User: The site I want to understand is greasy but not uniformly so: loops crowded with phenylalanine and leucine, interrupted by serines, threonines and exposed backbone. A binder has to bury oil against oil without stranding the polar groups in between. The target is a DUF192 domain-containing protein from Candidatus Pacearchaeota, and this stretch may be only one domain of it.
Target sequence: MVVINHKGKKINIPAKKVSFFSTGLIFRTKNTKNLWFRNLPKGNFSLTSLFVFFPFLVLWLDEKNNVIDTRIAGPFKLSIKTKRIFSSIIEIPLNKRNIKIINFFVGKGNI
The binder is a nanobody, numbered sequentially along the chain.
Starting binder sequence: QVQLVESGGRLVQTGGSLRLSCAASGDVDSILAVGWFRQAPGKEREFVAAILWRSGSTYYADSVAGRFTISRDNAKNTVALQMNSLKPEDTAIYYCAAVVVNLDTFRYAYWGQGTQVTVSS

Backbone model:
């Protein structure tokens, strides 16, 4: 569980803590756990979804767990970036288990 | 930075075998995974096979499972794709691809320029 802040609301996200060097979502199925990459070097570095086979929601967080950017990422993207400075990331597979979370961040059932 | 150079693509007959090689250079200690994609004329690139750099775990598309084998050779910086029982539908440009992780870029991806494989009947 990680408690995050978005638009003045506190939200609990079930997520597995993973290290900077984790393989992440690479070669997982879309039913895998949500991943929290915490304690990243502070910056605006890129992600990639190469070798990830399903779409997922990216939440970029600051050091106080405020959501500072969000994006739906497709599979096989070379680069996924924010212009904002962030300290951690949550990756949330687009699946039925995560429907309430996805709807909260992308609105009224938008994809 | 990581550079990827594919080699070994050529014309072979149906039922034949071919070995592709992908040489990685530069910051090879940052490599997380290396794999192969292919693109036939008029089609989208599709995943073929990949290997996790440290564990050696391998993954294959269903269309090539049992016929193709991906391996990392003793040089540590080269990935091979052994292709057996080749079919005309395996005809494509084969691309090597890598994902790296490091403190400067976090996660970044590279493609090679591709090598042509043609399987004739």
């Amino acid at each position: 569980m990680v408690v995050i802040n978005h638009k003045g609301k506190k939200i609990n996200i079930p997520a597995k803590k993973v290290s900077f060097f984790s393989t992440g979502l690479i070669f997982r199925t879309k039913n895998t756990k949500n991943l929290w990459f915490r304690n990243l070097p502070k910056g605006n570095f890129s992600l990639t979804s190469l070798f990830v086979f399903f779409p997922f929601l990216v939440l970029w967080l600051d050091e106080k767990n405020n959501v500072i950017d969000t994006r739906i990422a497709g599979p096989f993207k070379l680069s996924i970036k924010t212009k904002r400075i962030f300290s951690s990331i949550i990756e949330i597979p687009l699946n039925k288990r995560n429907i309430k979370i996805i709807n909260f961040f992308v609105g009224k059932g938008n994809i | 930075q990581v550079q990827l150079v594919e080699s070994g693509g050529r014309l072979v007959q149906t039922g034949g075998s071919l070995r592709l090689s992908c040489a990685a250079s530069g910051d090879v200690d940052s490599i997380l995974a290396v794999g192969w994609f292919r693109q036939a004329p008029g089609k989208e690139r599709e995943f073929v096979a990949a290997i996790l750099w440290r564990s050696g775990s391998t993954y294959y598309a269903d269309s090539v499972a049992g016929r193709f084998t991906i391996s990392r050779d003793n040089a540590k910086n080269t990935v091979a794709l052994q292709m057996n029982s080749l079919k005309p539908e395996d005809t494509a440009i084969y691309y090597c691809a890598a994902v790296v992780v490091n403190l400067d870029t976090f996660r970044y991806a590279y493609w090679g320029q591709g090598t042509q494989v043609t399987v004739s009947s």
What holds it in place at the outset?

Expert: Mostly CDR3. Binder V99, V101, L103 and F106 cover a hydrophobic strip that includes target F20, L40, F45 and L50, while binder R107 adds hydrogen bonds around target F20, S22 and S46. CDR2 residues A50, L52 and Y59 meet target F27, and framework residues F37, F47 and W111 fill in behind. Everything we discuss is computed: a structure prediction model's interface score, not a laboratory measurement, ranks each mutant, so real binding remains unknown.

User: Take L103F and A109G together, both in CDR3. What happens when leucine becomes aromatic and alanine loses its methyl?

Expert: The double mutant outperforms the start in silico, so both changes are carried forward. L103 touches only target F20; F103 reaches target F20 and F21. A109 rests against target T48, L50 and L78, whereas G109 gives up that packing and pairs backbone to backbone with L78. A plausible reason is that a larger aromatic ring suits two neighboring phenylalanines, but the pair doesn't reveal which change matters more.

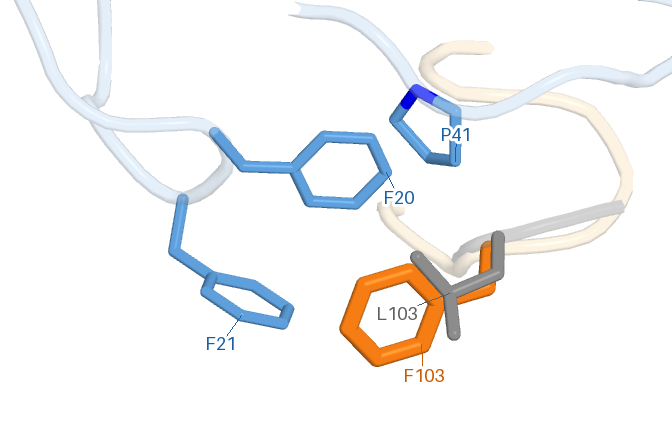
Close-up of L103F, with the old side chain gray, the new one orange, and target residues F20, F21 and P41 blue. Throughout, dashed lines are the polar contacts of just the one model drawn; the discussion ignores those that don't recur across predictions.

User: Now D104E with F106G, again in CDR3. One lengthens an acid; the other deletes a whole aromatic side chain.

Expert: This mutant is predicted to be tolerated, with no real shift in rank, and the best design so far stays as it was. That is surprising, because F106 lies against target F20, F37, L40, F45 and L47, and G106 only grazes the area. D104 has little contact to begin with, and E104 has no steady one. The contacts don't explain why so much lost packing costs so little.

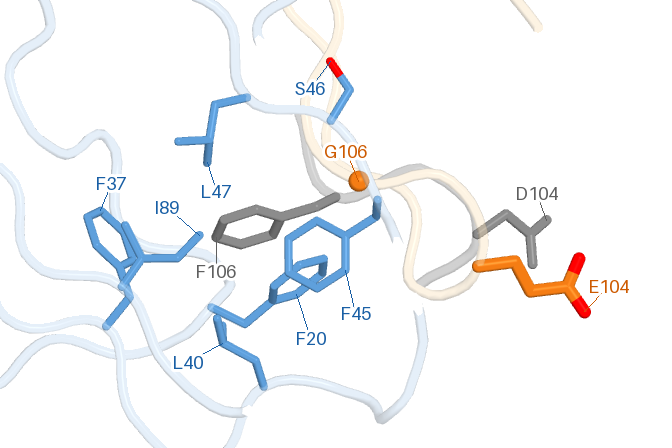
Close-up of F106G and D104E, with target residues F20, F37, L40, F45, S46, L47 and I89.

User: What about L32F in CDR1 combined with F103D in CDR3?

Expert: A large predicted loss; neither change is kept. F32 actually makes firmer contact with target T23 and I26 than L32 does. At the other site, D103 loses F103's packing on target F20 and F21, and binder V101 also lets go of F21. The likely culprit is a charged carboxylate facing phenylalanines, though the two changes aren't separated here.

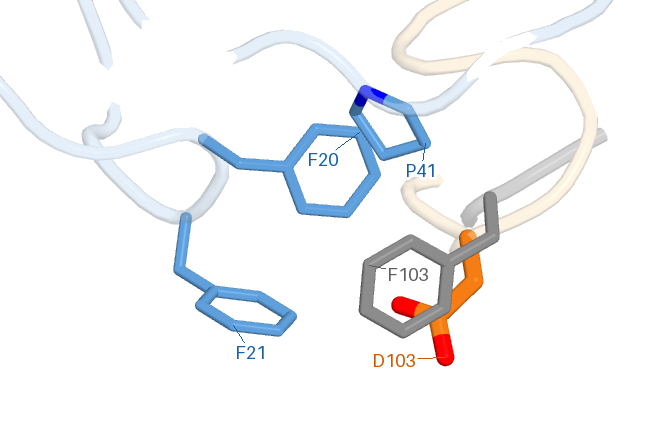
Close-up of F103D beside target residues F20, F21 and P41.

User: And F103Y alone, which keeps the ring but adds a hydroxyl?

Expert: It ranks level with the best design so far, which therefore stands. Y103 covers the same two target residues as F103, F20 and F21. The inference is that the aromatic ring does the useful work and the extra hydroxyl neither helps nor hurts noticeably.

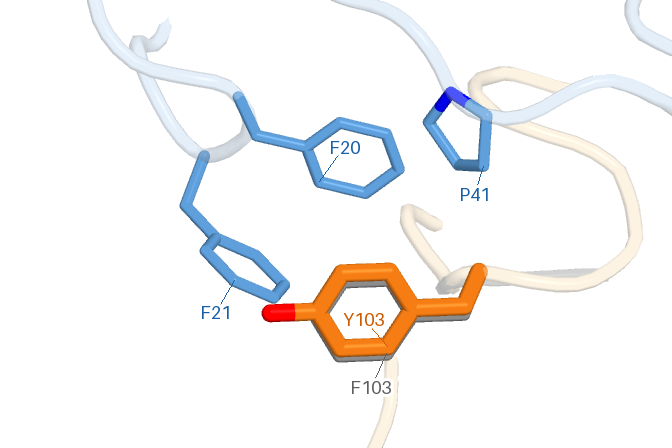
Close-up of F103Y beside target residues F20, F21 and P41.

User: Next, A50S in CDR2 with R107Y in CDR3. What do those residues do beforehand?

Expert: The mutant is predicted to be severely damaging, and it is set aside. Beforehand, A50 sits against target F27 and F51. R107's side chain hydrogen-bonds to the backbone of target F20 and S22 and lies along F37 and L47, while its own backbone bonds with S46. With both changes, the model finds no placement it trusts, so there are no new contacts to read. Losing arginine's charge and hydrogen bonds may contribute, but A50S can't be excluded.

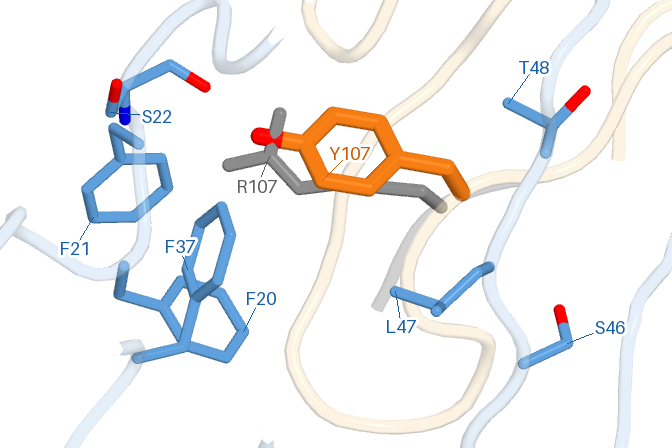
Close-up of R107Y laid onto the earlier design's pose, with target residues F20, F21, S22, F37, S46, L47 and T48.

User: Try F106D with Y108I, two more CDR3 positions.

Expert: This one underperforms in silico, and F106 and Y108 remain. D106 keeps target F45 and gains a side-chain hydrogen bond to the backbone of S46, but gives up F20, F37, L40 and L47. I108 swaps Y108's packing on target S79 for light touches on S46, T48 and L78. Binder T105 also loses its backbone bonds to S46. A charge among hydrophobic side chains is a reasonable suspect, though the share owed to Y108I is unknown.

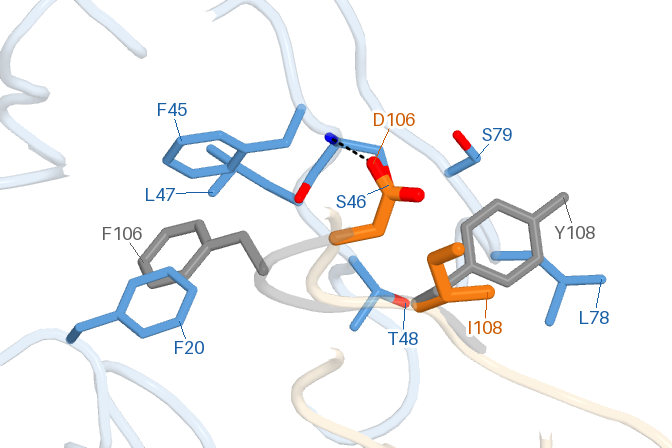
Close-up of F106D and Y108I, with target residues F20, F45, S46, L47, T48, L78 and S79.

User: Would V99H and T105H, a pair of histidines in CDR3, change the picture?

Expert: Hardly: the pair is predicted to be neutral, so the best design so far is unchanged. V99 packs against target T48, L50 and F51. H99 keeps T48 and F51, and its side chain hydrogen-bonds to the backbone of L50. H105 preserves both of T105's backbone bonds with S46. Since those bonds come from the main chain, the side chain at 105 can plausibly vary.

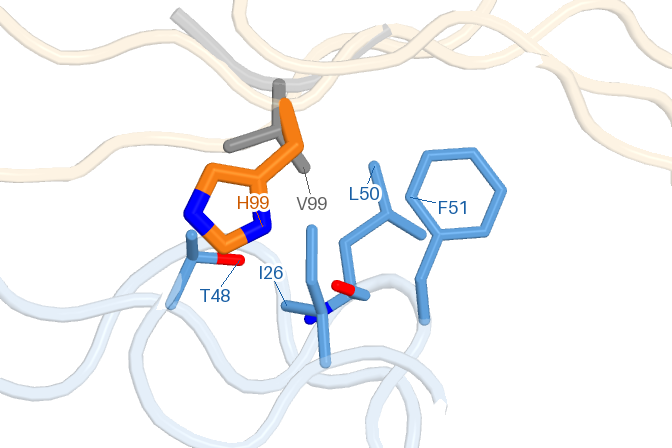
Close-up of V99H, with target residues I26, T48, L50 and F51.

User: Then N102H with R107K. Lysine keeps the positive charge, so is charge enough?

Expert: Apparently not: the mutant ranks lower, and both changes are dropped. K107 still bonds through its side chain to the backbone of target S22, and its backbone still bonds with S46. It loses R107's bond to F20 and its packing on F37 and L47. Residue 102 only brushes target F20 either way. Arginine's broader, multi-bonding head group probably suits this spot better, with the caveat that N102H came along.

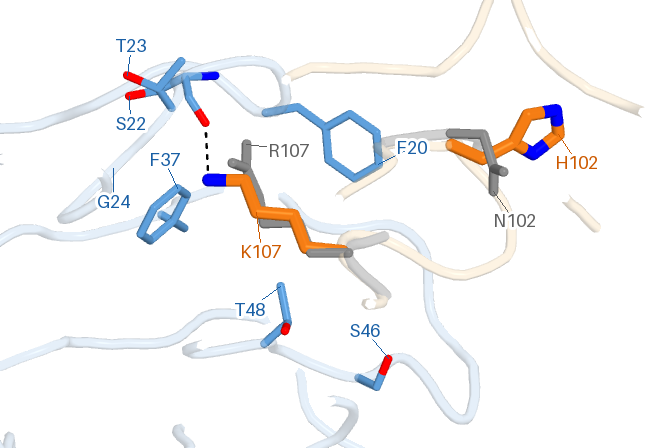
Close-up of R107K and N102H, with target residues F20, S22, T23, G24, F37, S46 and T48.

User: A97W puts the largest side chain where a small one sits, at the start of CDR3. How does it fare?

Expert: Very poorly: a large predicted loss, and this time a single change is responsible. A97 nestles against target L50. With W97 the model no longer settles on a trustworthy pose. The simplest inference is size, since a space that fits a methyl group may not admit an indole.

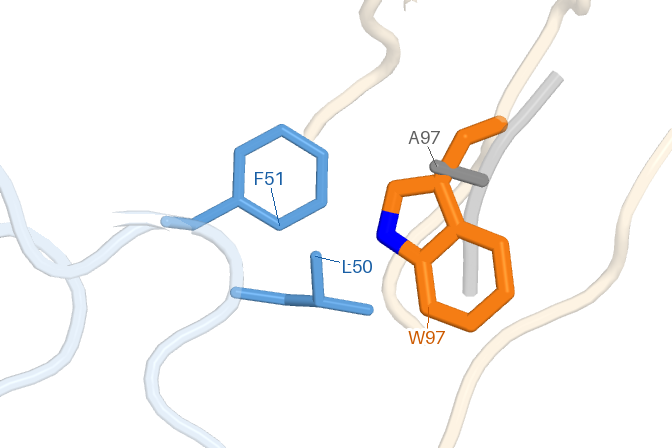
Close-up of A97W beside target residues L50 and F51.

User: What of A98L and G109V, which add bulk at both ends of CDR3?

Expert: They rank far lower together, so A98 and G109 stay. A98 makes only slight contact with target L50 and F51, while G109 pairs through its backbone with L78. The mutant has no dependable pose, so no replacement contacts can be described. Added bulk is the likely problem, but the result doesn't say at which position.

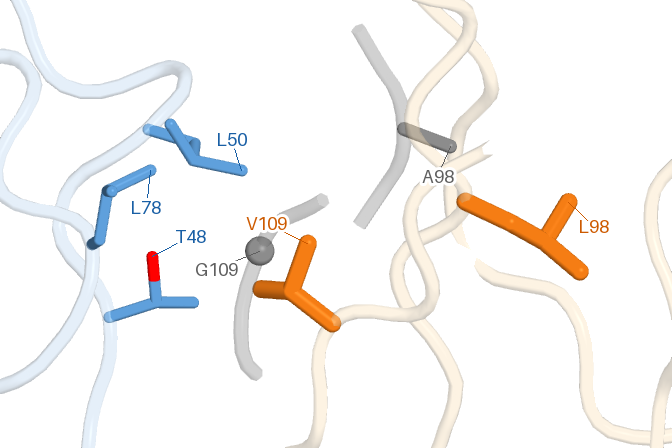
Close-up of G109V and A98L, with target residues T48, L50 and L78.

User: Consider V34T in CDR1 with Y59N in CDR2. Both become more polar, and N59 is also smaller than tyrosine.

Expert: The pair is predicted to be advantageous and becomes the best design so far. T34 touches target F51 as lightly as V34 does. Y59 packs on target F27 alone; N59 meets F27 and F53. Nearby, framework F47 trades target F27 for F76, and A97 adds F51. These wider contacts may account for the gain, but it can't be assigned to either change.

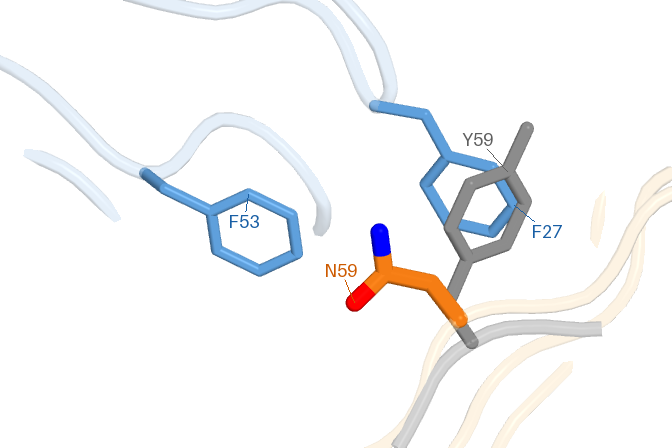
Close-up of Y59N beside target residues F27 and F53.

User: Does trimming CDR2 with L52V matter?

Expert: No clear difference is predicted, so L52 is retained. Both L52 and V52 rest on target F27. Valine is smaller but still hydrophobic, which probably suffices here.

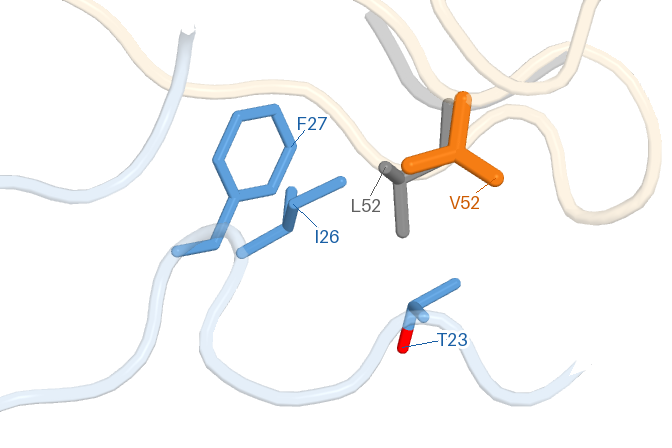
Close-up of L52V, with target residues T23, I26 and F27.

User: Back to the tip of CDR3, with N102D and F103S.

Expert: A predicted loss, so neither is adopted. D102 brushes target F20 much as N102 does. S103, however, replaces F103's packing on F20 and F21 with faint contact to F20 and P41. A small polar side chain offers little to a pair of phenylalanines, which likely explains the drop, although N102D may share the blame.

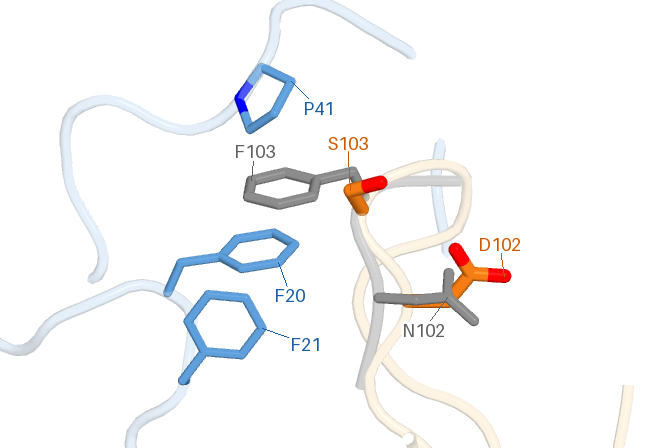
Close-up of F103S and N102D, with target residues F20, F21 and P41.

User: F106P and G109T next. Proline is rigid, and threonine is bulkier than glycine.

Expert: This mutant is predicted to be strongly damaging, and the best design so far holds. P106 keeps target F20 and F45 but loses F37, L40 and L47. T109 gains T48 and L50 yet gives up the backbone bond with L78. A97 and T105 lose contacts too. Proline's rigidity and threonine's bulk could both disturb the loop; the pair leaves that open.

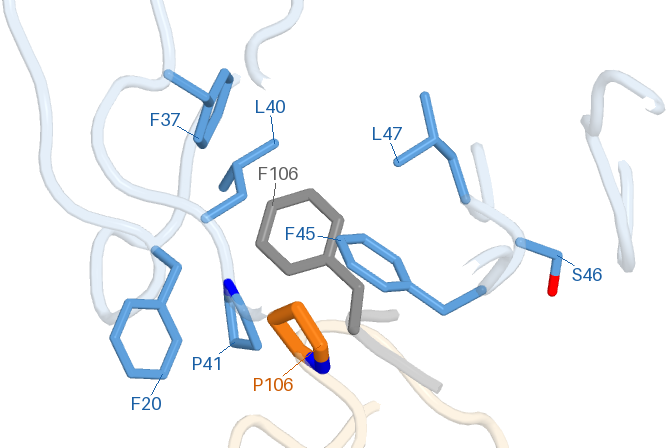
Close-up of F106P, with target residues F20, F37, L40, P41, F45, S46 and L47.

User: And F106Q by itself, which could hydrogen-bond?

Expert: It does, yet it ranks lower and isn't kept. Q106 contacts target F45 and hydrogen-bonds to S46, but abandons F20, F37, L40 and L47. T105 loses its backbone bonds to S46, and R107 comes away from target F37. One new polar contact seems a poor exchange for that hydrophobic cover.

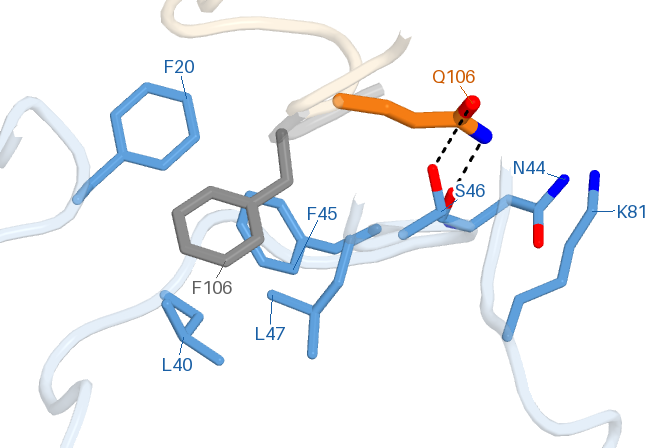
Close-up of F106Q, with target residues F20, L40, N44, F45, S46, L47 and K81.

User: How about L32T in CDR1 plus T105K in CDR3?

Expert: Rank is essentially unchanged, so the earlier residues remain. T32 loses L32's contact with target T23. K105 keeps the backbone-to-backbone bond with S46 but drops the second bond to that residue, while V99 picks up target I26. These contacts look peripheral to the score, at least as a pair.

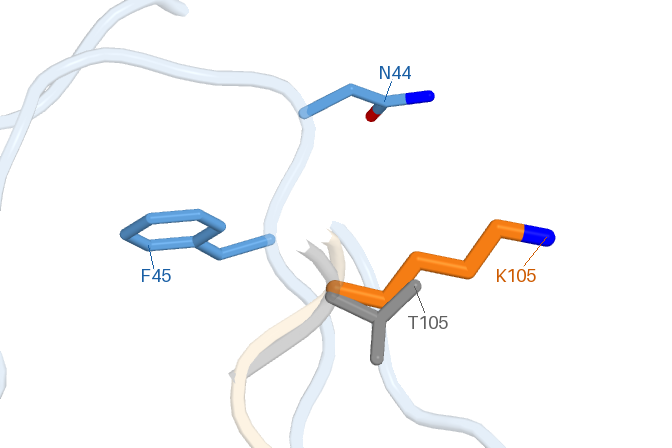
Close-up of T105K beside target residues N44 and F45.

User: Y108K alone, then: a flat aromatic gives way to a flexible positive charge.

Expert: It outperforms the best design so far in silico and takes its place. Y108 packs on target S79, while K108 only skims S46, T48 and L78. The gain therefore comes without firmer contact, and the listed contacts don't explain it.

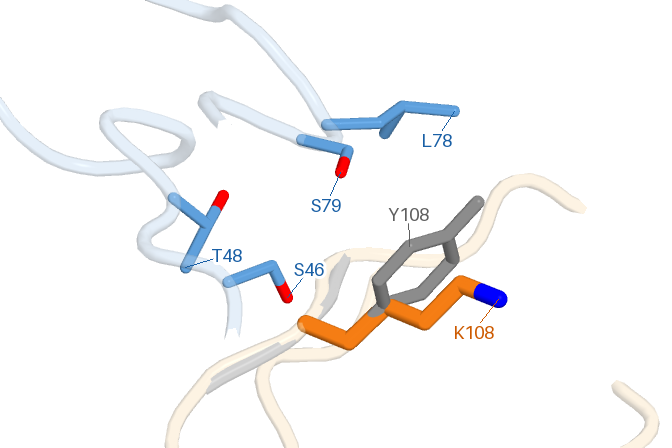
Close-up of Y108K, with target residues S46, T48, L78 and S79.

User: Finally for CDR3, what do V101A and D104E do together?

Expert: They rank lower, and both are left out. V101 packs on target F20 and F21, but A101 just grazes F21. E104 touches F45 slightly, as D104 does, and L32 loses T23. Reduced hydrophobic surface at 101 is the likelier cause, though the changes came together.

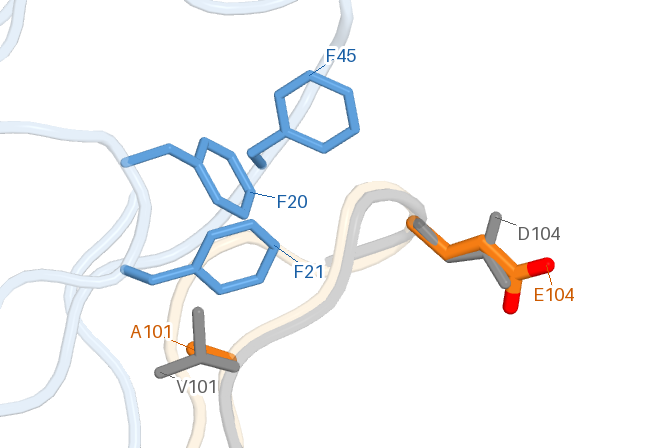
Close-up of V101A and D104E, with target residues F20, F21 and F45.

User: Which design is the overall best, and how far has it come?

Expert: The Y108K mutant, which also carries L103F, A109G, V34T and Y59N. Its predicted gain over the start is large.
Final binder sequence: QVQLVESGGRLVQTGGSLRLSCAASGDVDSILATGWFRQAPGKEREFVAAILWRSGSTNYADSVAGRFTISRDNAKNTVALQMNSLKPEDTAIYYCAAVVVNFDTFRKGYWGQGTQVTVSS

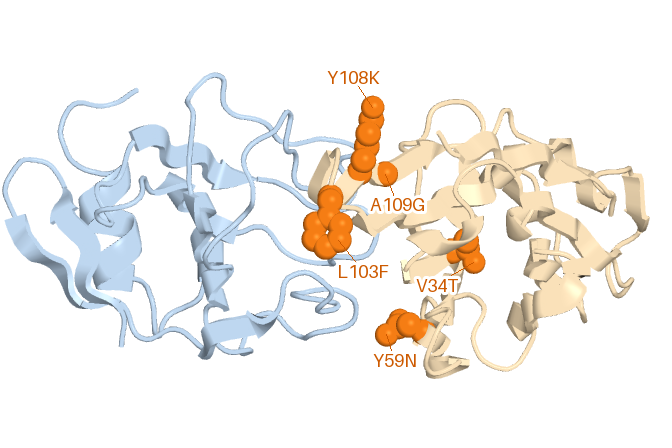
The whole final complex, with the target pale blue, the binder pale orange, and the side chains that differ from the start shown as orange spheres.

User: So what does this target want from a binder?

Expert: The predictions favor an aromatic side chain at 103, against target F20 and F21: phenylalanine and tyrosine rank alike, while mutants with aspartate or serine there fall. Valine at 101 appears to support the same patch. At 107 they favor arginine, which combines hydrogen bonds to target F20 and S22 with packing on F37 and L47; the mutants with lysine or tyrosine rank lower, each alongside another change.

Position 106 needs more caution. Phenylalanine covers the most target surface, and glutamine alone is a predicted loss, as are the pairs containing aspartate or proline. Yet glycine, paired with D104E, is tolerated, so contact area isn't the whole story.

Small residues are favored where the chain runs close to the target. Tryptophan at 97 is clearly disfavored, and both pairs that put a larger residue in place of G109 do badly. In CDR2, position 52 accepts leucine or valine against target F27, and asparagine at 59 belongs to a favorable pair. Lysine at 108 helps for reasons the contacts don't show.

Some positions look permissive: histidine at 99 is tolerated, and 105 accepts histidine or lysine in tolerated pairs, with backbone bonding to target S46 at least partly kept. What the predictions advise against is placing acids or small polar groups against the phenylalanines, forcing bulk into tight spots, and assuming that a new hydrogen bond repays lost hydrophobic cover.